# An antibody Fv against an AraC family ligand binding domain

The target is the AraC family ligand binding domain-containing protein of Streptomyces scopuliridis.

Target sequence: MQDESSVNYADPDIWLTLAAAASAHPPRVTPFASWVQCESGWAWRRRLPDFDLWAVTSGNGVARLAGKSIRVLAGTVLMLRPGDEVDIDQDENDRLHVGYCHYDYRNRPAARLLAPRVVSLTERRA

Starting heavy (HC) and light (LC) variable domains, each numbered sequentially: VH: EVQLQQSGAELVRAGSSVKMSCKASGYTFTRSIINWVKQRPGQGLEWIGYIWVINDNTKYNEKFKGKTTLTVDKSSSTAYMQLRSLTSEDSAVYFCARLNPETSPGSLDYWGQGTTLTVSS VL: DISMTQGTSSLSARLGDRVTISCRASQDIDNYLNWYQQKPDGTVSLLIYYADSLESGVPSRFSGSGSGTDYSLTISTLEQEDIATYFCQQGYDETWTFGGGTKLEIK

Modelled complex:
């Protein structure tokens, strides 16, 4: 069984391996995909049971994942994994507008271990 | 508080149809998927299917295709289940239950109180 | 369809006992396993999702465990209000299925 903690995502060869695995054993996109404006009082505090590509199109918030606080705003993409302790709050004066797409790999452990880590592109903005 | 309030008990004749309702409150109805579950005495729970409120997309358990139609009325925050060609095998308690597709996929976090259907010959 | 088997349909225990309810899937369901409680009045509520995650507001005496095909729900110290029927449910396949239920009674 491959351990996600041993994967070095800074190594570009890992991304080639993930692309090859996804081409050979594509993930199953579940029907749970949409976009929403998060309502007043919205927060997300739950352990995630599948993979989720979660993207902010407008608004502001803070995600706390894997011991880090990540500012989420337009252009932020989180690639969430099963078992992630999701903890996201929005700014009530600038509420989040998000798109989400849940997916899984069923009984394909190698592909699951090679699935993308949580990634936030906006940690590198301004 | 999230609530799913189901319509009252139904006594109907075999061969007819019935339409029962599930009214949601305490959350934004269009941000949910409403599932329906059948419970006959001694048979446990059977998943019937779901309807995604925002886009009317449905998924049915194969056993219930042709028997069941799921619909929603967004303006009244109400989901409906119609059962047709009723037989005594349709006598059961029917639950509606919520799934939040964005934050808690795969689980039914709030359930209605159930609607008892009795089909008479 | 993935069949879900709860090997014990009825179980009697005393107040304060540790109670474990088992659930087996016909194939690996990768922790896509939920537990529900149905009280005697018919009220159903979610207890555990994703095999071992406690739903908000559920007492900490409830816990879930397992992986692959074998899962368990444990009540560490049985209380009167825990008298109910417990159902496991897999959310892995496109057709979701429940176990047959385990009715828990006070002895």
């Amino acid at each position: 069984m491959q351990d996600e903690s041993s994967v070095n995502y800074a190594d570009p060869d890992i991304w080639l391996t993930l692309a090859a695995a996804a081409s050979a054993h594509p993930p199953r996109v579940t029907p749970f995909a949409s976009w929403v404006q998060c309502e007043s009082g919205w927060a997300w505090r739950r352990r995630l049971p599948d993979f989720d590509l979660w993207a902010v199109t407008s608004g502001n918030g803070v995600a706390r994942l894997a011991g880090k606080s990540i500012r989420v705003l337009a252009g932020t993409v989180l690639m969430l994994r099963p078992g992630d302790e999701v903890d996201i709050d929005q700014d009530e004066n600038d509420r989040l507008h998000v798109g989400y797409c849940h997916y899984d790999y069923r009984n394909r452990p190698a592909a699951r271990l090679l699935a993308p880590r949580v990634v936030s592109l906006t940690e590198r903005r301004a | 508080e999230v609530q799913l309030q189901q319509s009252g008990a139904e006594l109907v004749r075999a061969g007819s149809s019935v339409k029962m309702s599930c009214k949601a409150s305490g959350y934004t109805f269009t941000r949910s998927i409403i599932n329906w579950v059948k419970q006959r005495p001694g048979q446990g729970l059977e998943w019937i299917g779901y309807i995604w409120v925002i886009n009317d997309n449905t998924k049915y358990n194969e056993k219930f295709k042709g028997k069941t139609t799921l619909t929603v009325d967004k303006s009244s925050s109400t989901a409906y289940m119609q059962l047709r060609s009723l037989t005594s095998e349709d006598s059961a308690v029917y639950f509606c239950a919520r799934l939040n597709p964005e934050t808690s996929p795969g689980s039914l976090d709030y359930w209605g109180q159930g609607t008892t259907l009795t089909v008479s010959s | 369809d993935i069949s879900m088997t709860q090997g014990t349909s009825s179980l009697s225990a005393r107040l304060g006992d540790r109670v474990t309810i088992s659930c087996r899937a016909s194939q690996d369901i990768d922790n896509y396993l939920n537990w529900y409680q149905q009280k005697p009045d018919g009220t159903v509520s979610l207890l555990i999702y994703y095999a071992d995650s406690l739903e908000s507001g559920v007492p900490s005496r409830f816990s879930g465990s397992g992986s692959g095909t074998d899962y368990s729900l444990t009540i560490s110290t049985l209380e009167q209000e825990d008298i109910a029927t417990y159902f496991c449910q897999q959310g892995y396949d496109e057709t979701w299925t429940f176990g047959g239920g385990t009715k828990l009674e006070i002895k």

All structures and binding outcomes here are computed, not measured.

## 1. LC Tyr50Leu and LC Asp93Tyr

The starting design is our first reference. Its LC Tyr50, in CDR-L2, rests against target Arg47 and Pro49, while LC Asp93, in CDR-L3, grazes target Arg106.

This mutant is predicted to bind far worse and cannot be placed reliably on the target. Leucine may be a poor substitute for a flat ring against arginine and proline, but either mutation could be responsible.

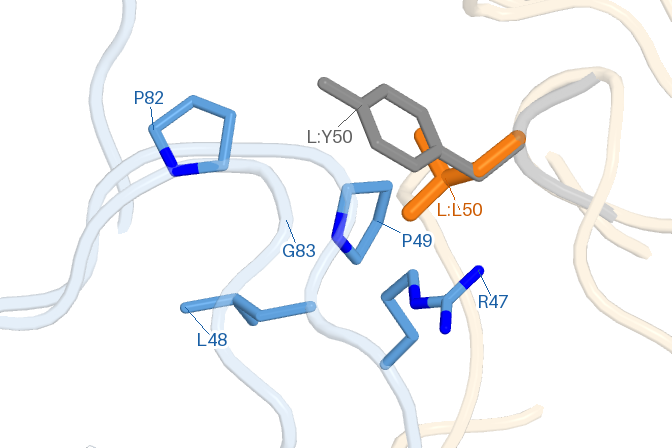
LC Tyr50Leu laid onto the reference pose near target Arg47 and Pro49, with the old side chain gray, the new one orange and target residues blue. In every panel, a dashed line is a polar contact in that particular model; a bond that most other predictions lack is treated as absent in the text.

## 2. LC Ser53Asp

LC Ser53, in CDR-L2, lies against target Arg47.

Under Ser53Asp, predicted affinity drops sharply, and no dependable pose emerges. An acid beside arginine looks attractive, so the contacts do not explain this. Perhaps LC Asp52, already paired with Arg47, makes another negative charge unwelcome.

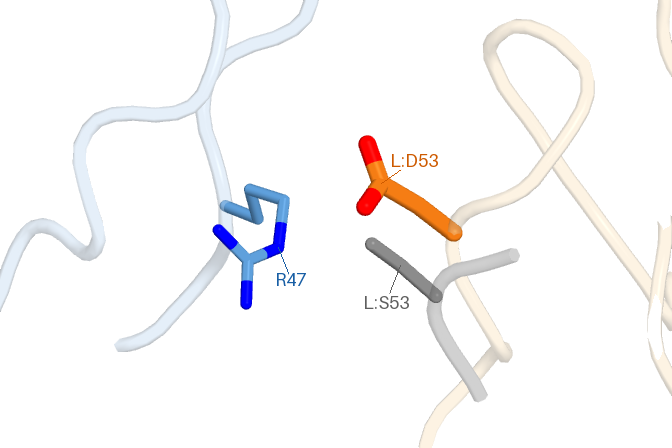
LC Ser53Asp beside target Arg47.

## 3. HC Leu99Phe and HC Thr103Met

Both positions are in CDR-H3. Leu99 touches target Phe32, and Thr103 meets target Trp44 through packing and a backbone hydrogen bond.

The model estimates that the pair greatly diminishes binding, leaving the complex uncertain. Both replacements are larger, so crowding is plausible at either site.

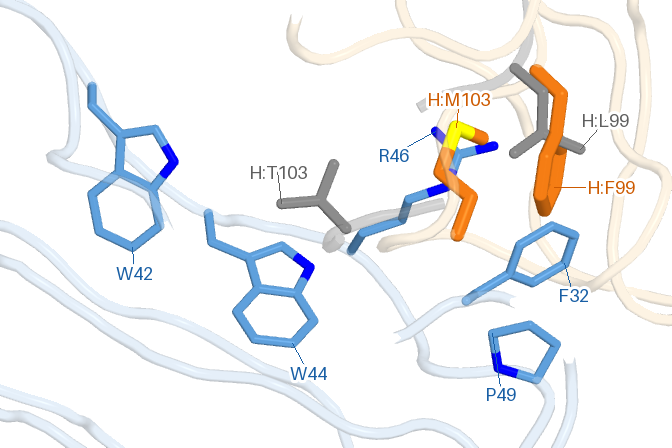
HC Leu99Phe and Thr103Met laid onto the reference pose near target Phe32 and Trp44.

## 4. LC Tyr49Asp

LC Tyr49 is a framework residue that lies against target Arg46 and Arg47 and hydrogen-bonds to the Arg47 backbone.

Relative to the reference, predicted affinity is greatly lowered, with no trustworthy binding geometry. Aspartate complements the arginines in charge, but probably lacks the ring surface and reach that tyrosine supplies.

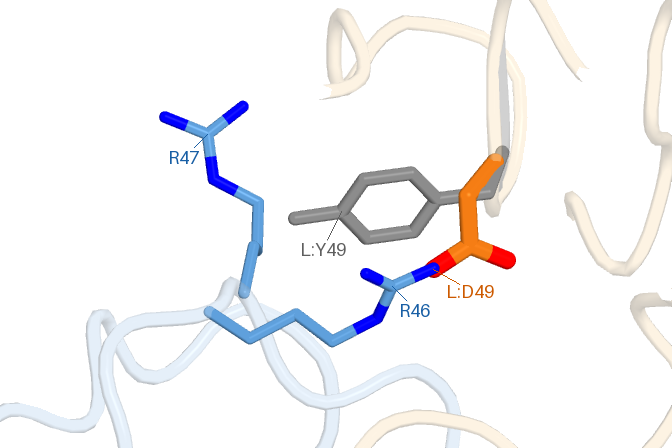
LC Tyr49Asp laid onto the reference pose near target Arg46 and Arg47.

## 5. LC Tyr49Arg and LC Tyr92Pro

LC Tyr49, against target Arg46 and Arg47, now becomes basic. LC Tyr92, in CDR-L3, leans on target Arg106.

This mutant is predicted to bind far worse, and the model cannot settle on a pose. Arginine could be repelled by the target's arginines, and proline could distort CDR-L3. The two effects cannot be separated.

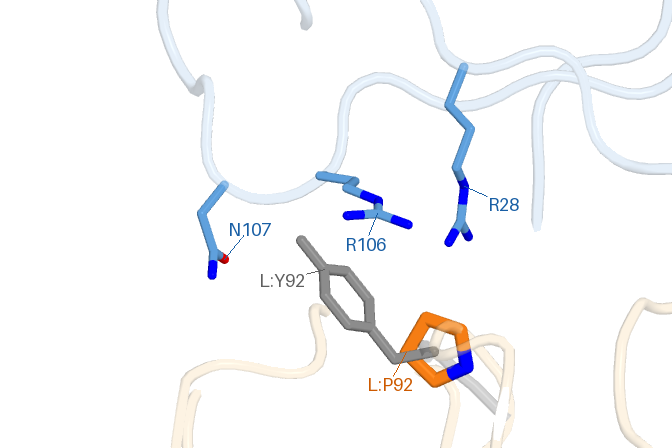
LC Tyr92Pro laid onto the reference pose near target Arg28 and Arg106.

## 6. HC Trp52Phe

HC Trp52, in CDR-H2, covers target Pro31, Phe32 and Ala33.

Under Trp52Phe, computed affinity falls steeply and the pose becomes unreliable. Aromatic character alone seems insufficient: this nonpolar loop may need the broader indole ring.

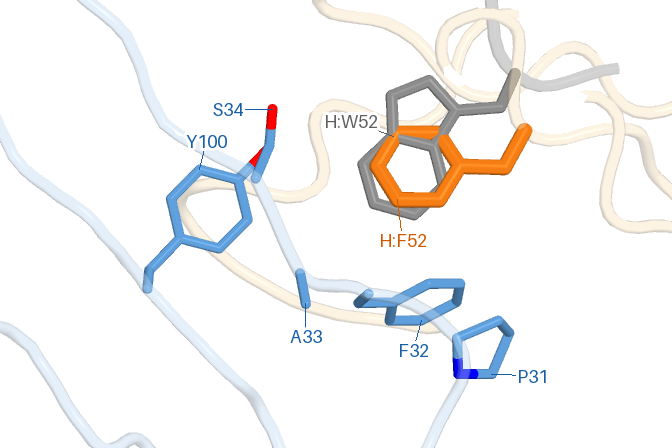
HC Trp52Phe beside target Pro31, Phe32 and Ala33.

## 7. HC Leu99Phe and HC Thr103Ile

We return to HC Leu99, against target Phe32, and HC Thr103, against target Trp44. Isoleucine keeps threonine's branched shape but lacks its hydroxyl.

The model estimates a large loss of binding and finds no convincing complex. Leu99Phe is shared with mutant 3, which casts suspicion on it without isolating it.

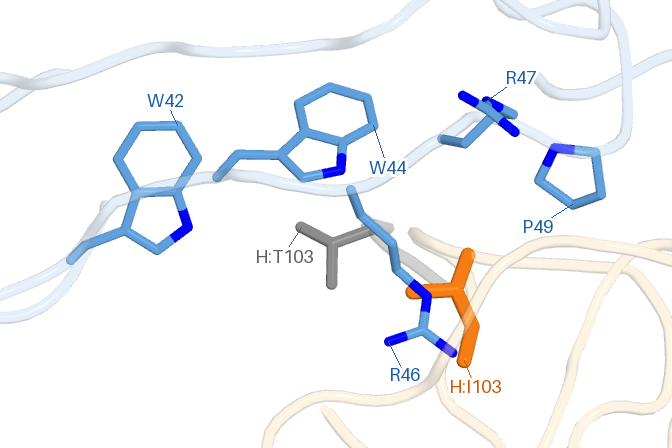
HC Thr103Ile laid onto the reference pose near target Trp42 and Trp44.

## 8. HC Pro101Tyr and HC Ser104Arg

In CDR-H3, Pro101 touches target Phe32 and makes a backbone hydrogen bond to target His102. Ser104 sits against target Arg46.

Predicted affinity is much lower than the reference's, and the binder's placement is uncertain. Losing proline may loosen the loop, while the new arginine would face a like charge. Either could account for the loss.

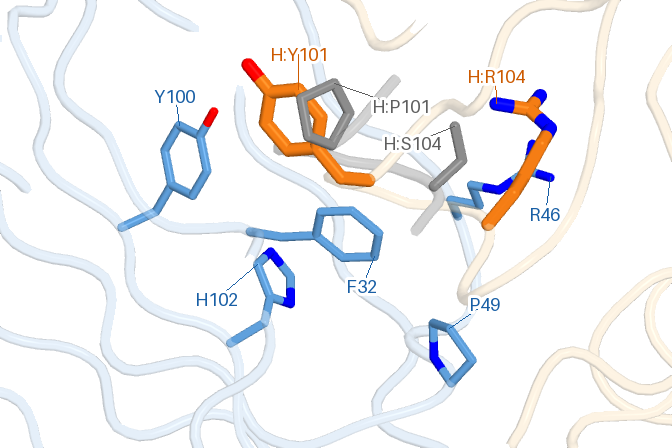
HC Pro101Tyr and Ser104Arg laid onto the reference pose near target Phe32, Arg46 and His102.

## 9. HC Arg31Val

HC Arg31, in CDR-H1, lies against target Val36.

The mutant is expected to bind far worse, with no credible pose. That modest contact hardly explains so large an effect. Possibly a branched, nonpolar residue is ill suited to a site near target Gln37 and Glu39.

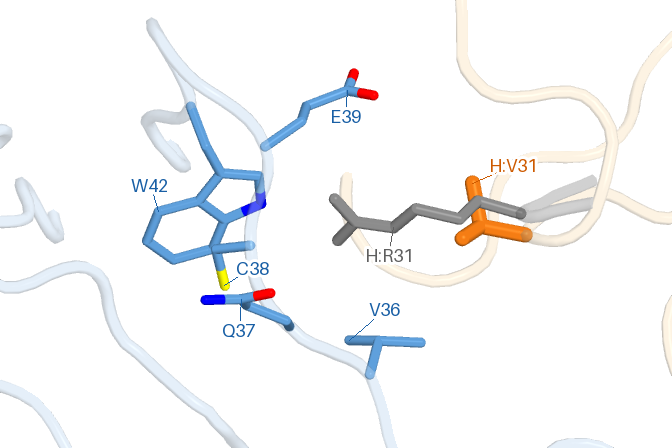
HC Arg31Val laid onto the reference pose near target Val36, Gln37 and Glu39.

## 10. HC Gly106Arg

HC Gly106, in CDR-H3, has no side chain and only brushes target Phe32.

Under Gly106Arg, predicted affinity rises greatly, and this mutant becomes the reference. The arginine lies along target Pro49 and Asp50 and forms salt bridges with target Asp50 and Asp104. HC Trp52 also gains contact with target Ser34. Reaching this acidic patch apparently outweighs the nearby positive charge of target Arg28.

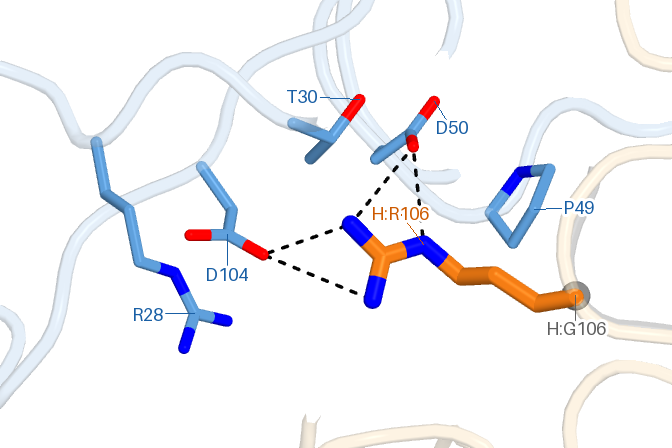
HC Gly106Arg among target Arg28, Pro49, Asp50 and Asp104.

## 11. HC Arg106Thr and LC Asp30Tyr

HC Arg106 bridges target Asp50 and Asp104. LC Asp30, in CDR-L1, pairs with target Arg108 in the current reference.

The model estimates that these mutations diminish binding, so neither is kept. Threonine retains only the contact with target Pro49, and tyrosine makes a backbone hydrogen bond to target Arg108. LC Tyr32 gains a hydrogen bond to target Asp104, while LC Tyr92 leaves target Arg106. Losing the salt bridges of HC Arg106 is a likely cause, though it is not isolated.

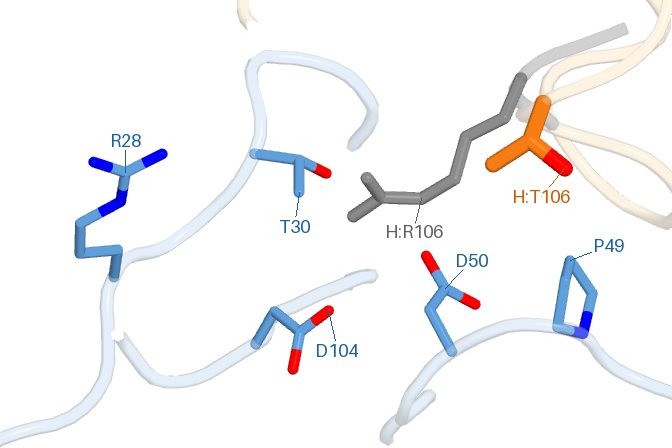
HC Arg106Thr near target Pro49, Asp50 and Asp104.

## 12. HC Pro105Lys and LC Tyr50Asp

HC Pro105, in CDR-H3, nestles against target Pro49 and His102. LC Tyr50 covers target Arg47 and Pro49.

Relative to the reference, predicted affinity is severely lowered and the pose is in doubt. Both mutations replace a ring with a charge beside target Pro49, which may spoil the packing there.

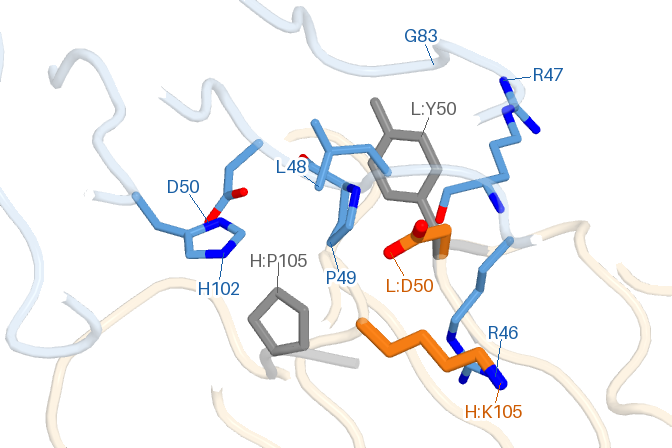
HC Pro105Lys and LC Tyr50Asp laid onto the reference pose near target Arg47, Pro49 and His102.

## 13. HC Arg31Asn and HC Ser107Asp

In the reference, HC Arg31 touches target Val36 and forms a salt bridge with target Glu39. HC Ser107, in CDR-H3, only skims target Arg46.

This mutant is predicted to bind better and becomes the reference. Asp107 forms a salt bridge with target Arg46, while Asn31 makes only glancing contact. HC Thr28 gains a backbone hydrogen bond to target Glu39, and HC Pro101 and Glu102 gain packing with target Tyr100 and Trp42, respectively. The new charge pair is a plausible contributor, but the mutations share the credit. Arginine is evidently dispensable at HC position 31 in this background.

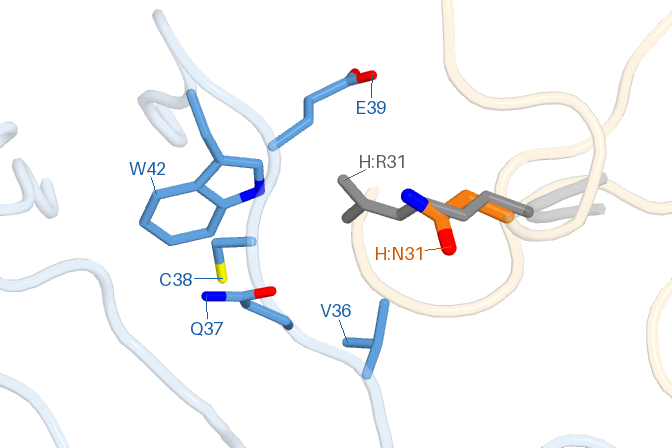
HC Arg31Asn near target Val36, Gln37 and Glu39.

## 14. HC Thr103Ile

HC Thr103, with its packing and backbone hydrogen bond to target Trp44, now changes alone.

Under Thr103Ile, predicted affinity stays about level, and the reference keeps threonine. Isoleucine preserves both interactions and also touches target Trp42, to which HC Glu102 gains a hydrogen bond. Extra contact need not bring a gain. This tolerance points further toward Leu99Phe as the problem in mutant 7, although the background differs.

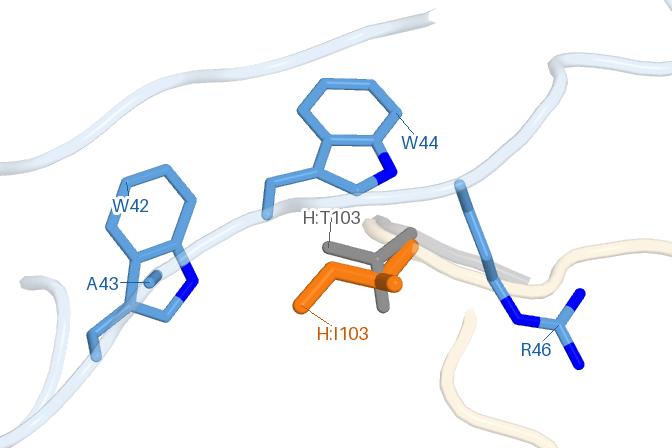
HC Thr103Ile beside target Trp42 and Trp44.

## 15. HC Thr103Tyr and HC Arg106Ala

HC Thr103 holds target Trp44, while HC Arg106 touches target Pro49 and pairs with target Asp50 and Asp104.

The model estimates weaker binding, and the reference stands. Tyrosine hydrogen-bonds to target Trp42 and the Ala43 backbone and lies against Trp44 and Arg46, but loses the backbone bond to Trp44. Alanine makes no lasting contact. Nearby contacts rearrange, with HC Ser104 leaving target Arg46 and HC Pro105 leaving target His102. As in mutant 11, removing HC Arg106 accompanies a decline, though tyrosine may contribute.

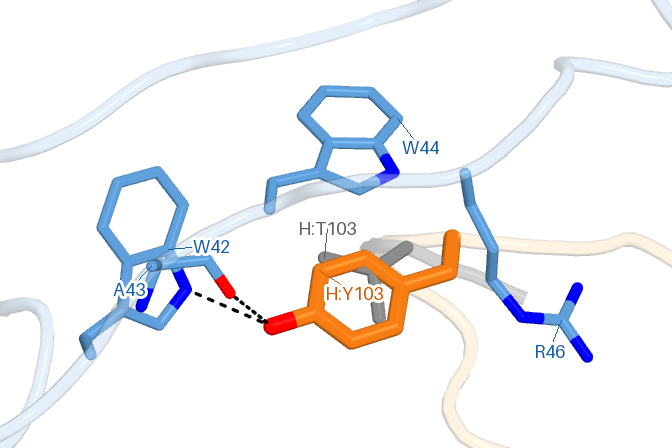
HC Thr103Tyr near target Trp42, Ala43, Trp44 and Arg46.

## 16. HC Ile33Val and LC Asp30Ile

HC Ile33, in CDR-H1, touches target Phe32. LC Asp30 forms a salt bridge with target Arg108.

Predicted affinity is raised, making this mutant the reference. Val33 still meets target Phe32, whereas Ile30 only grazes target Tyr105, Arg106 and Arg108. HC Glu102 gains a hydrogen bond to target Trp42, and LC Tyr50 reaches target Leu48. Other contacts disappear, including the backbone bond from HC Pro101 to target His102. These exchanges do not clearly explain the gain, and neither mutation can be credited alone.

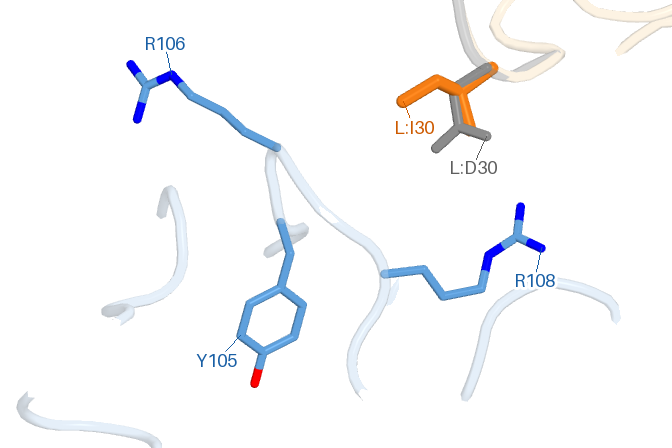
LC Asp30Ile near target Tyr105, Arg106 and Arg108.

## 17. HC Pro101Leu and HC Asp109Asn

In CDR-H3, Pro101 rests against target Phe32 and Tyr100, while Asp109 lies at the fringe of target Arg46.

This mutant is predicted to bind worse and is not kept. Leucine retains both contacts and restores the backbone bond to target His102, and asparagine remains marginal. LC Tyr92 shifts from target Arg28 to target Arg106, which also pairs with LC Asp93, and LC Tyr50 leaves target Leu48. The contacts give no clear cause; a looser loop or less negative charge near Arg46 might be responsible.

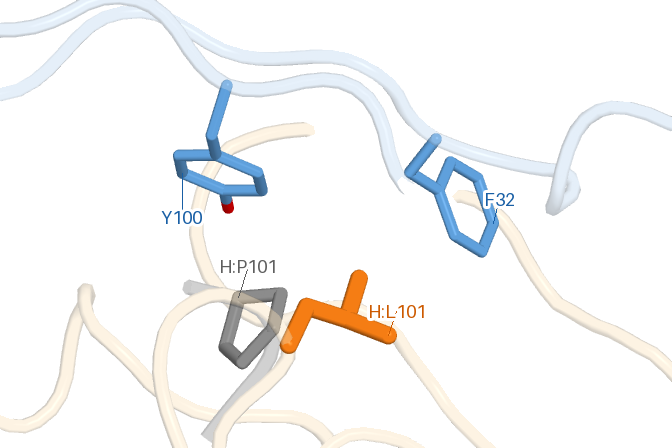
HC Pro101Leu beside target Phe32 and Tyr100.

## What the predictions favor

The best design is mutant 16, with a confidently modelled interface and far better predicted binding than the start. It carries HC Arg31Asn, Ile33Val, Gly106Arg and Ser107Asp, plus LC Asp30Ile.

Final sequences: VH: EVQLQQSGAELVRAGSSVKMSCKASGYTFTNSVINWVKQRPGQGLEWIGYIWVINDNTKYNEKFKGKTTLTVDKSSSTAYMQLRSLTSEDSAVYFCARLNPETSPRDLDYWGQGTTLTVSS VL: DISMTQGTSSLSARLGDRVTISCRASQDIINYLNWYQQKPDGTVSLLIYYADSLESGVPSRFSGSGSGTDYSLTISTLEQEDIATYFCQQGYDETWTFGGGTKLEIK

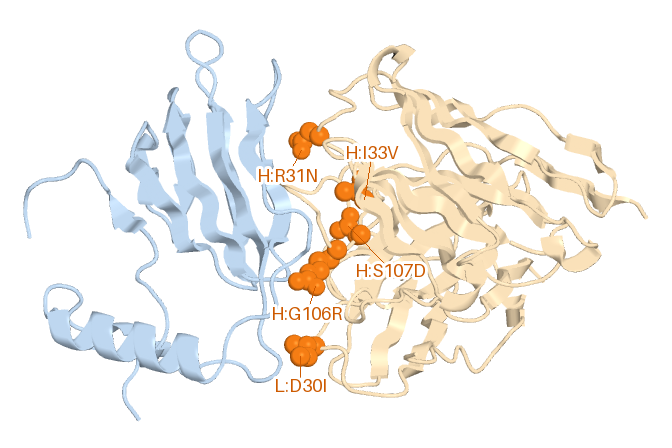
The final complex, with the target pale blue, the binder pale orange and side chains that differ from the start as orange spheres.

The predictions favor matching the target's charges at particular sites. Arginine at HC 106, reaching target Asp50 and Asp104, gives the clearest gain. Target Arg46 pairs with HC Asp107 and LC Glu55, and target Arg47 with LC Asp52. These arginines also appear to want aromatic cover from LC Tyr49 and Tyr50.

Target Phe32 is met by nonpolar side chains: HC Val33, Tyr50, Trp52, Leu99 and Pro101. CDR-H3 also holds target Trp42, Trp54 and His102 through Glu102, and target Trp44 through a backbone bond at HC 103, where threonine or isoleucine serves.

The predictions argue against aspartate at LC 49 or 53, despite the neighboring arginines, and against phenylalanine at HC 52 or valine at HC 31. On weaker evidence from paired mutations, they also disfavor enlarging HC Leu99, shortening HC Arg106, or replacing LC Tyr50 or the prolines at HC 101 and 105.